Mutating a nanobody against an ABM domain-containing protein

The target, an ABM domain-containing protein from Burkholderiales: MIRVIYRWRVDPERAEEFAAAWREVTRHIQQACPDARGSVLLKSQLDAHVYLAVARWDSIDAWRDSREAEDLVPAPLVERMRAAAGGPASYEIFDELPDWAPH

The starting nanobody (VHH): QVQLVESGGGLVQAGGSLRLSCAASGYTEDIVGMGWFRQAPGKEREGVAAMTTFRGKTLYADSVKGRFTISRDKGKNTVYLQMDSLKPEDTATYYCAARLDFLVVGGGYQWGQGTQVTVSS

Computed backbone of the complex, before any changes:
């Protein structure tokens, strides 16, 4: 299992628009990619511009395949999300480690 | 930003060969595929050959299958187009293109300046 963490800086006045577009993009990815195991969108408590999407994938190869796929998500949806964000995302990819936290 | 620099075009006789090169530089982490398009005068730009970044899958236009071969270097930032058994109808401006990650940067293509290929009878 891996996590991909995407980070956007979003104008707070366009946050609802961004979140709505992100939800539609994520729905298309989930429908097209059986190895995508869900995604959550987070808003920073410390910086109102910062949003994280945390996606879970079965493997890095499954995620890489989705990046190379053509027509995975309709271009107008992606354009709407990016326009609301005002710029590109950054991202980082992590392996899930065993849960070591006390219960 | 990504910059693309093409080379290797020129004039060749029918049945001859050329090898095109395209080097990507700058922020190449967003590239998910690279390939070649061509445009002849009075015609629309058409895809010729492409290779995906991570899996290295190749695609070819039917008109060039068996004659053209796309390849890349170990660093995956330079792609080549080997063009064999060239025909006059292959005469066109050849453009290198880099396909960009749709989610991170919104997709689309970064284009090279183009290099002329002319095949004489």
């Amino acid at each position: 299992m891996i996590r991909v963490i995407y980070r956007w800086r979003v104008d707070p006045e366009r946050a609802e628009e961004f979140a709505a577009a992100w939800r539609e993009v994520t729905r298309h990815i989930q429908q097209a990619c059986p190895d995508a195991r869900g995604s959550v969108l987070l808003k920073s408590q410390l910086d109102a511009h910062v949003y994280l999407a945390v996606a879970r994938w079965d493997s890095i190869d499954a995620w890489r395949d989705s990046r190379e796929a053509e027509d995975l998500v309709p271009a107008p949806l992606v354009e709407r999300m990016r326009a609301a964000a005002g710029g590109p995302a950054s991202y980082e990819i992590f392996d899930e480690l065993p849960d070591w936290a006390p219960h | 930003q990504v910059q693309l620099v093409e080379s290797g075009g020129g004039l060749v006789q029918a049945g001859g060969s050329l090898r095109l090169s395209c080097a990507a530089s700058g922020y190449t982490e967003d590239i998910v595929g690279m390939g070649w398009f061509r445009q002849a005068p009075g015609k629309e730009r058409e895809g010729v050959a492409a290779m995906t970044t991570f899996r290295g899958k190749t695609l070819y236009a039917d008109s060039v299958k068996g004659r053209f071969t796309i390849s890349r270097d170990k660093g995956k930032n330079t792609v080549y187009l080997q063009m064999d058994s060239l025909k006059p109808e292959d005469t066109a401006t050849y453009y290198c293109a880099a396909r960009l990650d749709f989610l991170v940067v919104g997709g689309g293509y970064q284009w090279g300046q183009g290099t002329q290929v002319t095949v004489s009878s």

Numbering is sequential along each chain, not by an antibody scheme. The site spans a charged helical stretch, including target D65, R67 and E68, and a more hydrophobic surface, including target Y6, V73, V78 and Y91. The binder's CDR1 and CDR2 loops meet the charged stretch, while CDR3 reaches both regions. All structures and binding effects here are computed predictions, not experimental measurements. Each design mutates the best binder so far, called the working design, and is compared with it.

Q: What does F102W do in CDR3?

A: It is predicted to be harmless, with computed binding about unchanged. Both rings rest against target L72, V73 and V78. Tryptophan trades target R67 for I29 and hydrogen bonds to the target S66 backbone. The surface seems to accept either aromatic ring, and the working design keeps F102.

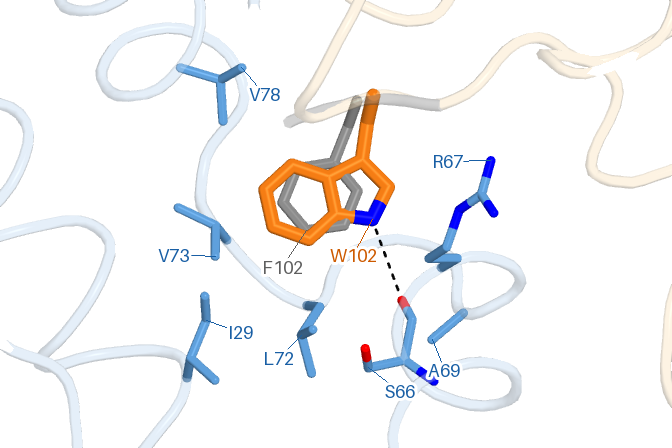
F102W is shown near target I29, L72, V73 and V78, with the old side chain gray, the new one orange and target residues blue. Each close-up shows one of several predicted models, with close polar atoms joined by dashes; some don't hold up in repeat predictions, and the text doesn't count them.

Q: How does R99V in CDR3 fare?

A: Computed binding goes down sharply. Binder R99 hydrogen bonds to the backbone of target E68, which a valine side chain cannot do. The mutant has no reliable modelled placement, so blaming that bond is an inference.

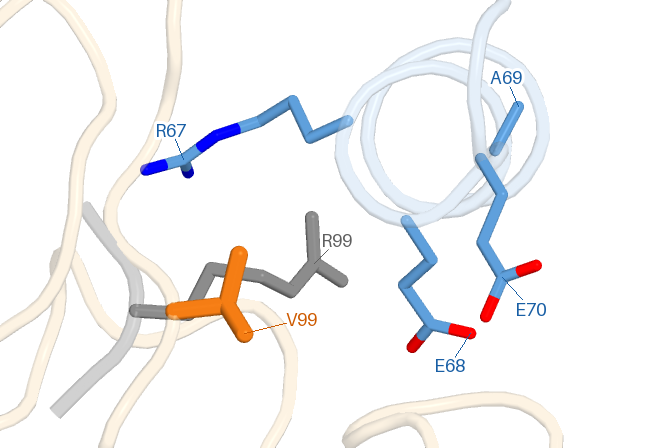
R99V is shown near target R67, E68, A69 and E70.

Q: What follows from R55E+L103I+G106N, across CDR2 and CDR3?

A: The set is predicted to be very harmful. Beforehand, binder R55 forms a salt bridge with target D65, binder L103 lies against target Y6 and R67, and binder G106 grazes target V78 and R82. Glutamate may be repelled by target D65, but the new arrangement is uncertain and no mutation is isolated.

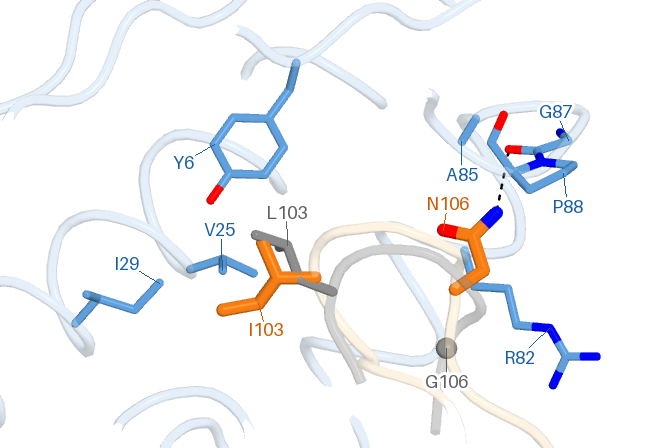
L103I+G106N is shown with target Y6, V25, I29, R82 and P88.

Q: What about V32D in CDR1?

A: Computed binding drops steeply. Binder V32 sits against target R67, so an acid might seem a natural partner, yet no dependable complex emerges. Aspartate may sacrifice nonpolar packing while bringing negative charge too near target E68.

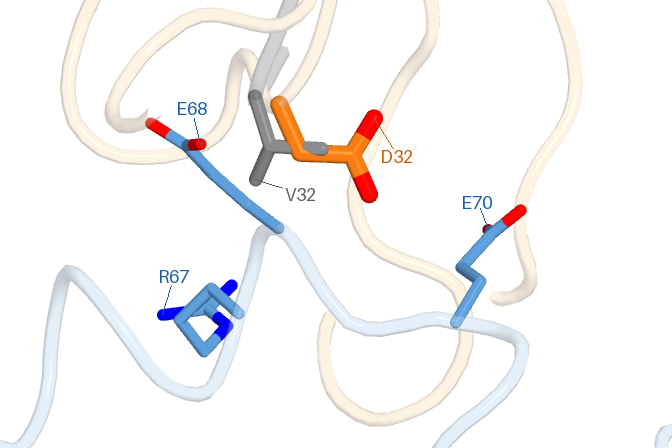
V32D is shown beside target R67, E68 and E70.

Q: What is the effect of D101L in CDR3?

A: It is predicted to be very harmful. Binder D101 makes a salt bridge with target R67, and leucine has no charge to offer. Losing that pairing is the likely cause, although the mutant's position is unresolved.

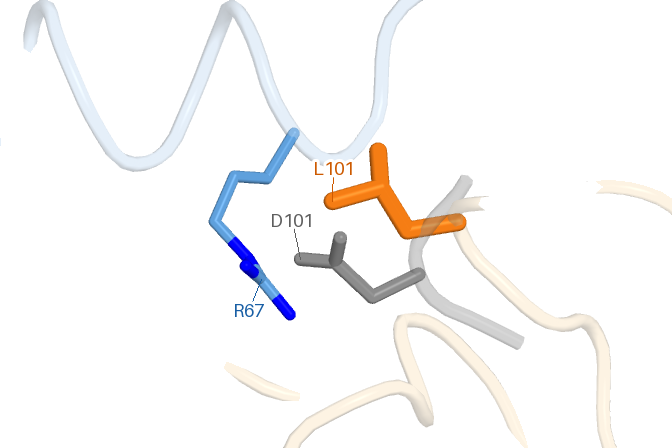
D101L is shown beside target R67.

Q: How does F54Y+D101S+F102V compare?

A: Computed binding goes down, and the new contacts are uncertain. Binder F54, in CDR2, originally lies against target R64 and E68. The design adds a hydroxyl there, removes the acid that pairs with target R67, and shrinks the side chain facing target V73 and V78. Any of these could contribute.

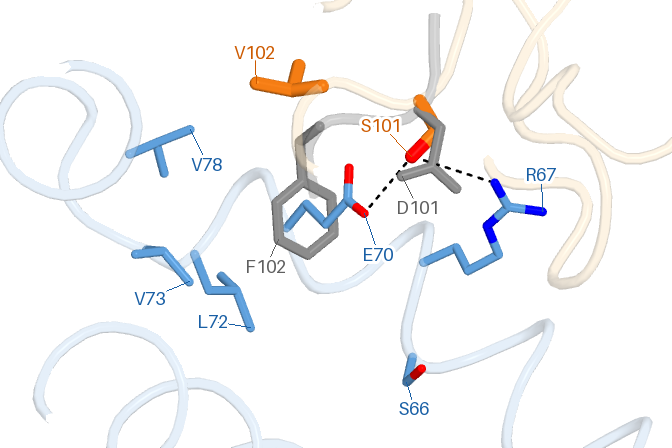
D101S+F102V is shown with target R67, L72, V73 and V78.

Q: What happens with T53R+R99K+V104P?

A: This combination is predicted to be harmful. Binder T53 only brushes target E68, while binder R99 bonds to that residue's backbone. Binder V104 touches target Y91 and shares a backbone hydrogen bond with target A89. Proline lacks an amide hydrogen and could disrupt such pairing, but without a trustworthy structure or separate mutations the cause stays open.

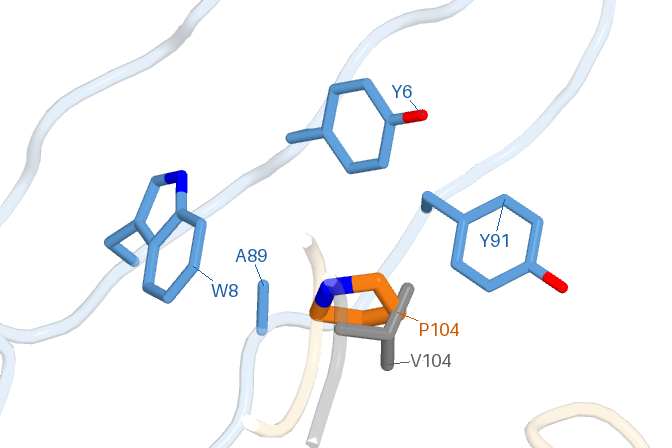
V104P is shown with target Y6, W8, A89 and Y91.

Q: What does R55H do in CDR2?

A: It is predicted to be helpful and joins the working design. Histidine replaces the salt bridge to target D65 with a hydrogen bond, keeps the backbone bond to target E68, and bonds to the target D61 backbone. Its ring nestles against target D61, R64, D65 and E68, suggesting that a compact polar group fits this helix better. Salt bridges also appear from binder K57 to target D65 and from binder R99 to target E70.

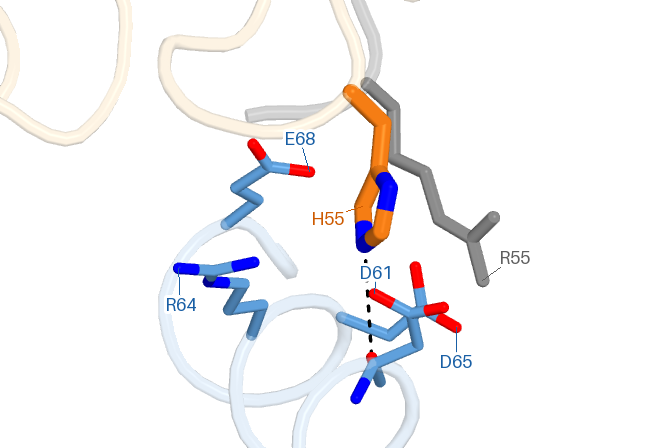
R55H is shown with target D61, R64, D65 and E68.

Q: How does G106P in CDR3 fare?

A: Computed binding goes down. Glycine scarcely reaches target V78 and R82, whereas proline presses against both and against target E79. The added contact does not explain the loss; perhaps the loop needs glycine's backbone freedom.

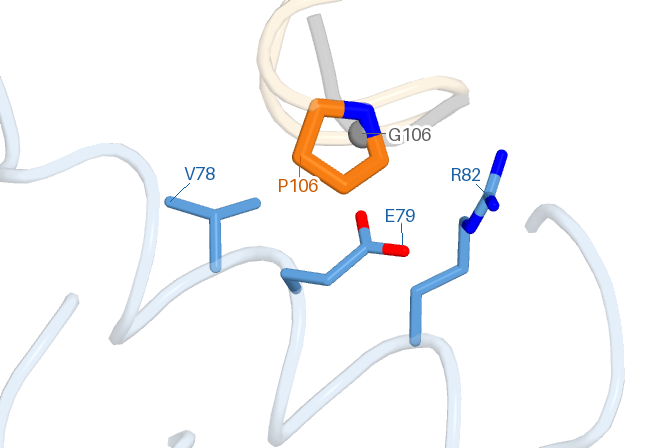
G106P is shown with target V78, E79 and R82.

Q: What follows from E29F+L103I+V105S, across CDR1 and CDR3?

A: Computed binding goes up, and all three mutations are carried forward. Binder E29 hardly meets target R67, whereas F29 uses its backbone to hydrogen bond to target Y91. At binder position 103, isoleucine keeps leucine's current contacts with target Y6 and W8 and exchanges target M81 for W22 and R67, plausibly suiting this aromatic patch. Binder S105 loses valine's backbone bond to target R82, and the salt bridges from binder K57 and R99 disappear. No single mutation can take the credit.

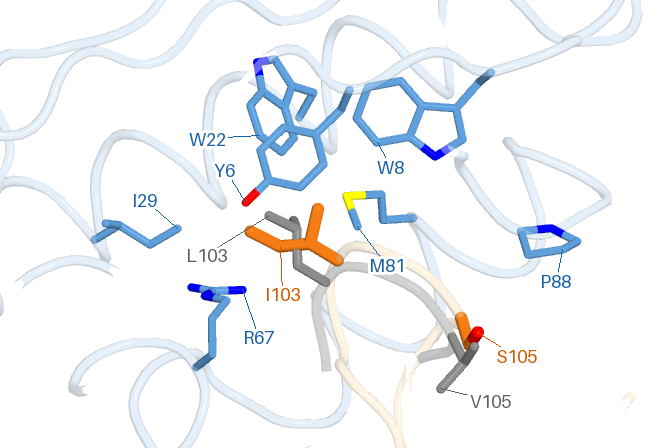
L103I+V105S is shown with target Y6, W8, W22, R67, M81 and P88.

Q: What is the effect of R99S+I103E+V104A in CDR3?

A: It is predicted to be very harmful. The design removes the arginine that reaches the target E68 backbone, puts a charge where isoleucine meets target Y6, W8 and W22, and trims the valine lying on target Y6 and Y91. Each could be costly, but the binder cannot be placed reliably.

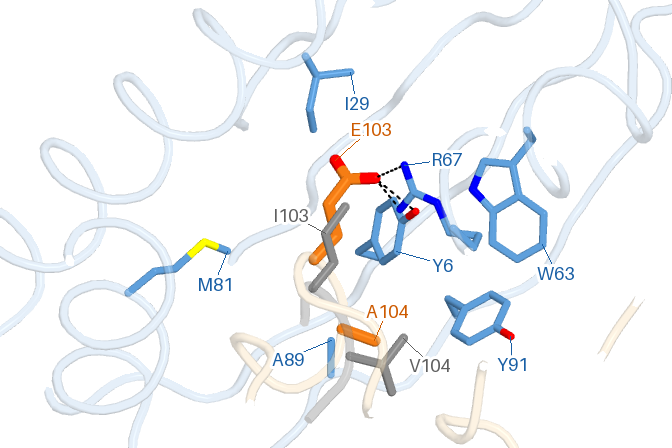
I103E+V104A is shown with target Y6, R67, A89 and Y91.

Q: What happens if H55R restores the original arginine?

A: Computed binding falls sharply. Arginine regains its salt bridge with target D65 and keeps the backbone bond to target E68, but loses histidine's packing against target D61 and E68. Together with R55H, this suggests that fit matters more here than charge pairing.

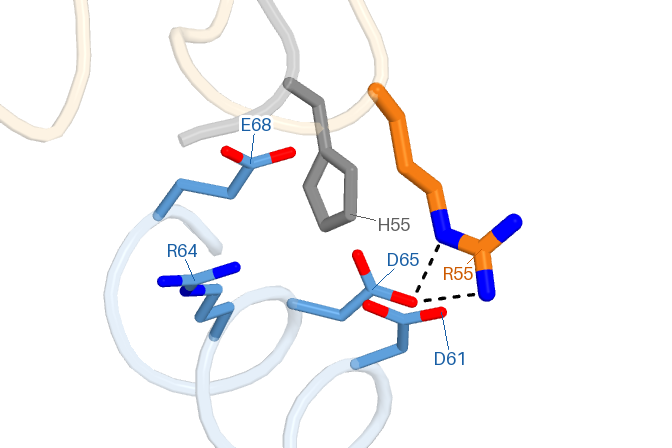
H55R is shown with target D61, R64, D65 and E68.

Q: What does F29R do in CDR1?

A: It is predicted to be helpful and enters the working design. Arginine retains the bond from its own backbone to target Y91, adds a hydrogen bond to that residue's backbone, and lies against it. A long side chain with a hydrogen-donating tip seems to suit this strand, even though binder F102 loses contact with target I29 and R67.

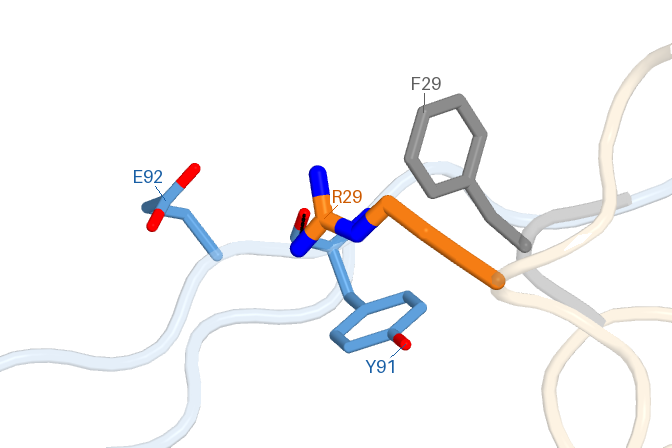
F29R is shown beside target Y91 and E92.

Q: How does H55R+F102Y+G106P compare?

A: Computed binding goes far down. Binder R55 forms a salt bridge with target D65 in place of histidine's hydrogen bond and packing there. Binder Y102 keeps target V73 and V78 but loses V25, and the binder P106 backbone bonds to target R82. Binder I103 also loses target W22 and R67. H55R and G106P each lower computed binding in earlier designs, so tyrosine's share is unknown.

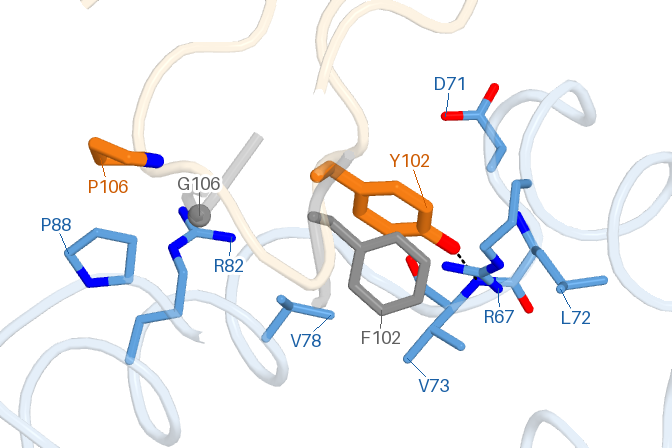
F102Y+G106P is shown with target V73, V78, R82 and P88.

Q: What does G106P alone do in this working design?

A: It is predicted to be very harmful. Proline replaces glycine's faint contacts with a backbone hydrogen bond to target R82 and packing against target P88. Again the contacts do not account for the result, and a constrained loop is a possible reason.

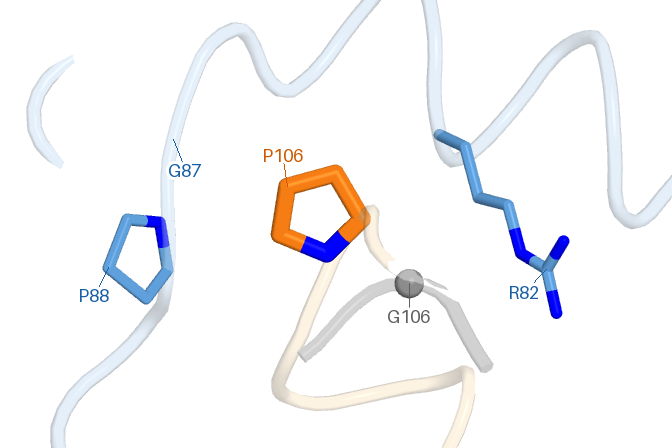
G106P is shown with target R82, G87 and P88.

Q: What about T52E in CDR2?

A: Computed binding drops steeply. Binder T52 hydrogen bonds to target E68 and rests against it. Glutamate still touches that residue but loses the bond and brings like charges together, making repulsion the likely explanation.

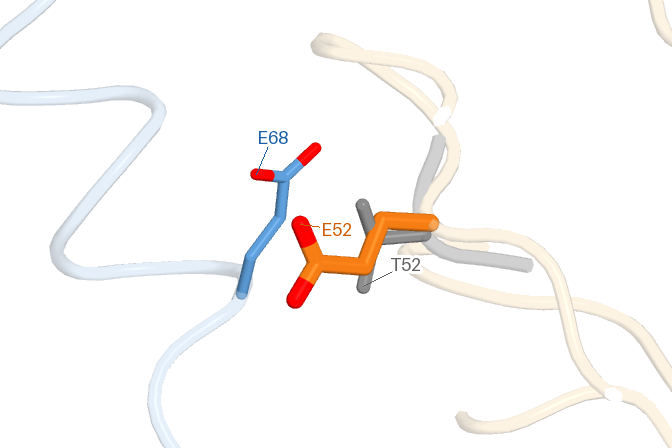
T52E is shown beside target E68.

Q: How does G106K fare?

A: It is predicted to be harmful. Lysine gains a backbone bond to target R82, which glycine only skims. Binder I103 gains a backbone bond with target A89 but loses target W8 and W22. As with proline, replacing glycine may alter the loop's preferred shape.

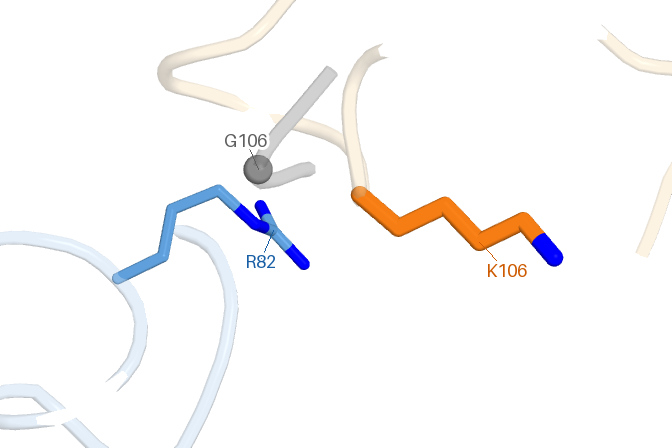
G106K is shown beside target R82.

The best design overall carries E29R+R55H+L103I+V105S. Its computed binding is far better than the starting nanobody's, and its interface is predicted with moderate confidence.

Its sequence: QVQLVESGGGLVQAGGSLRLSCAASGYTRDIVGMGWFRQAPGKEREGVAAMTTFHGKTLYADSVKGRFTISRDKGKNTVYLQMDSLKPEDTATYYCAARLDFIVSGGGYQWGQGTQVTVSS

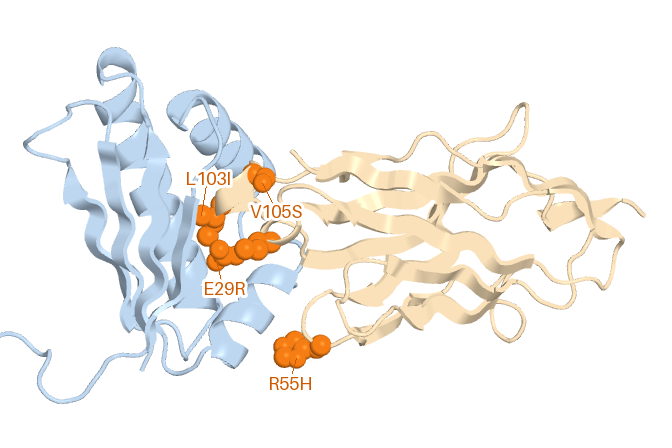
The whole final complex is shown with the target pale blue, the binder pale orange and side chains that differ from the start as orange spheres.

Along the target's charged helix, the predictions favor closely fitted polar partners: binder H55 at target D65, binder T52 and R99 at target E68, and binder D101 at target R67. Binder V32 and F54 supply nonpolar packing alongside them. At target Y91, arginine is favored over phenylalanine at binder position 29.

On the hydrophobic surface, the predictions favor phenylalanine or tryptophan at binder position 102, facing target V73 and V78. The best design also sets binder I103 against target Y6, W8 and W22 and pairs the binder V104 backbone with target A89, although neither position is varied alone. The predictions favor keeping glycine at binder position 106 and avoiding proline or lysine there. They also weigh against acids at binder positions 32 and 52, arginine at 55, and nonpolar replacements at 99 and 101.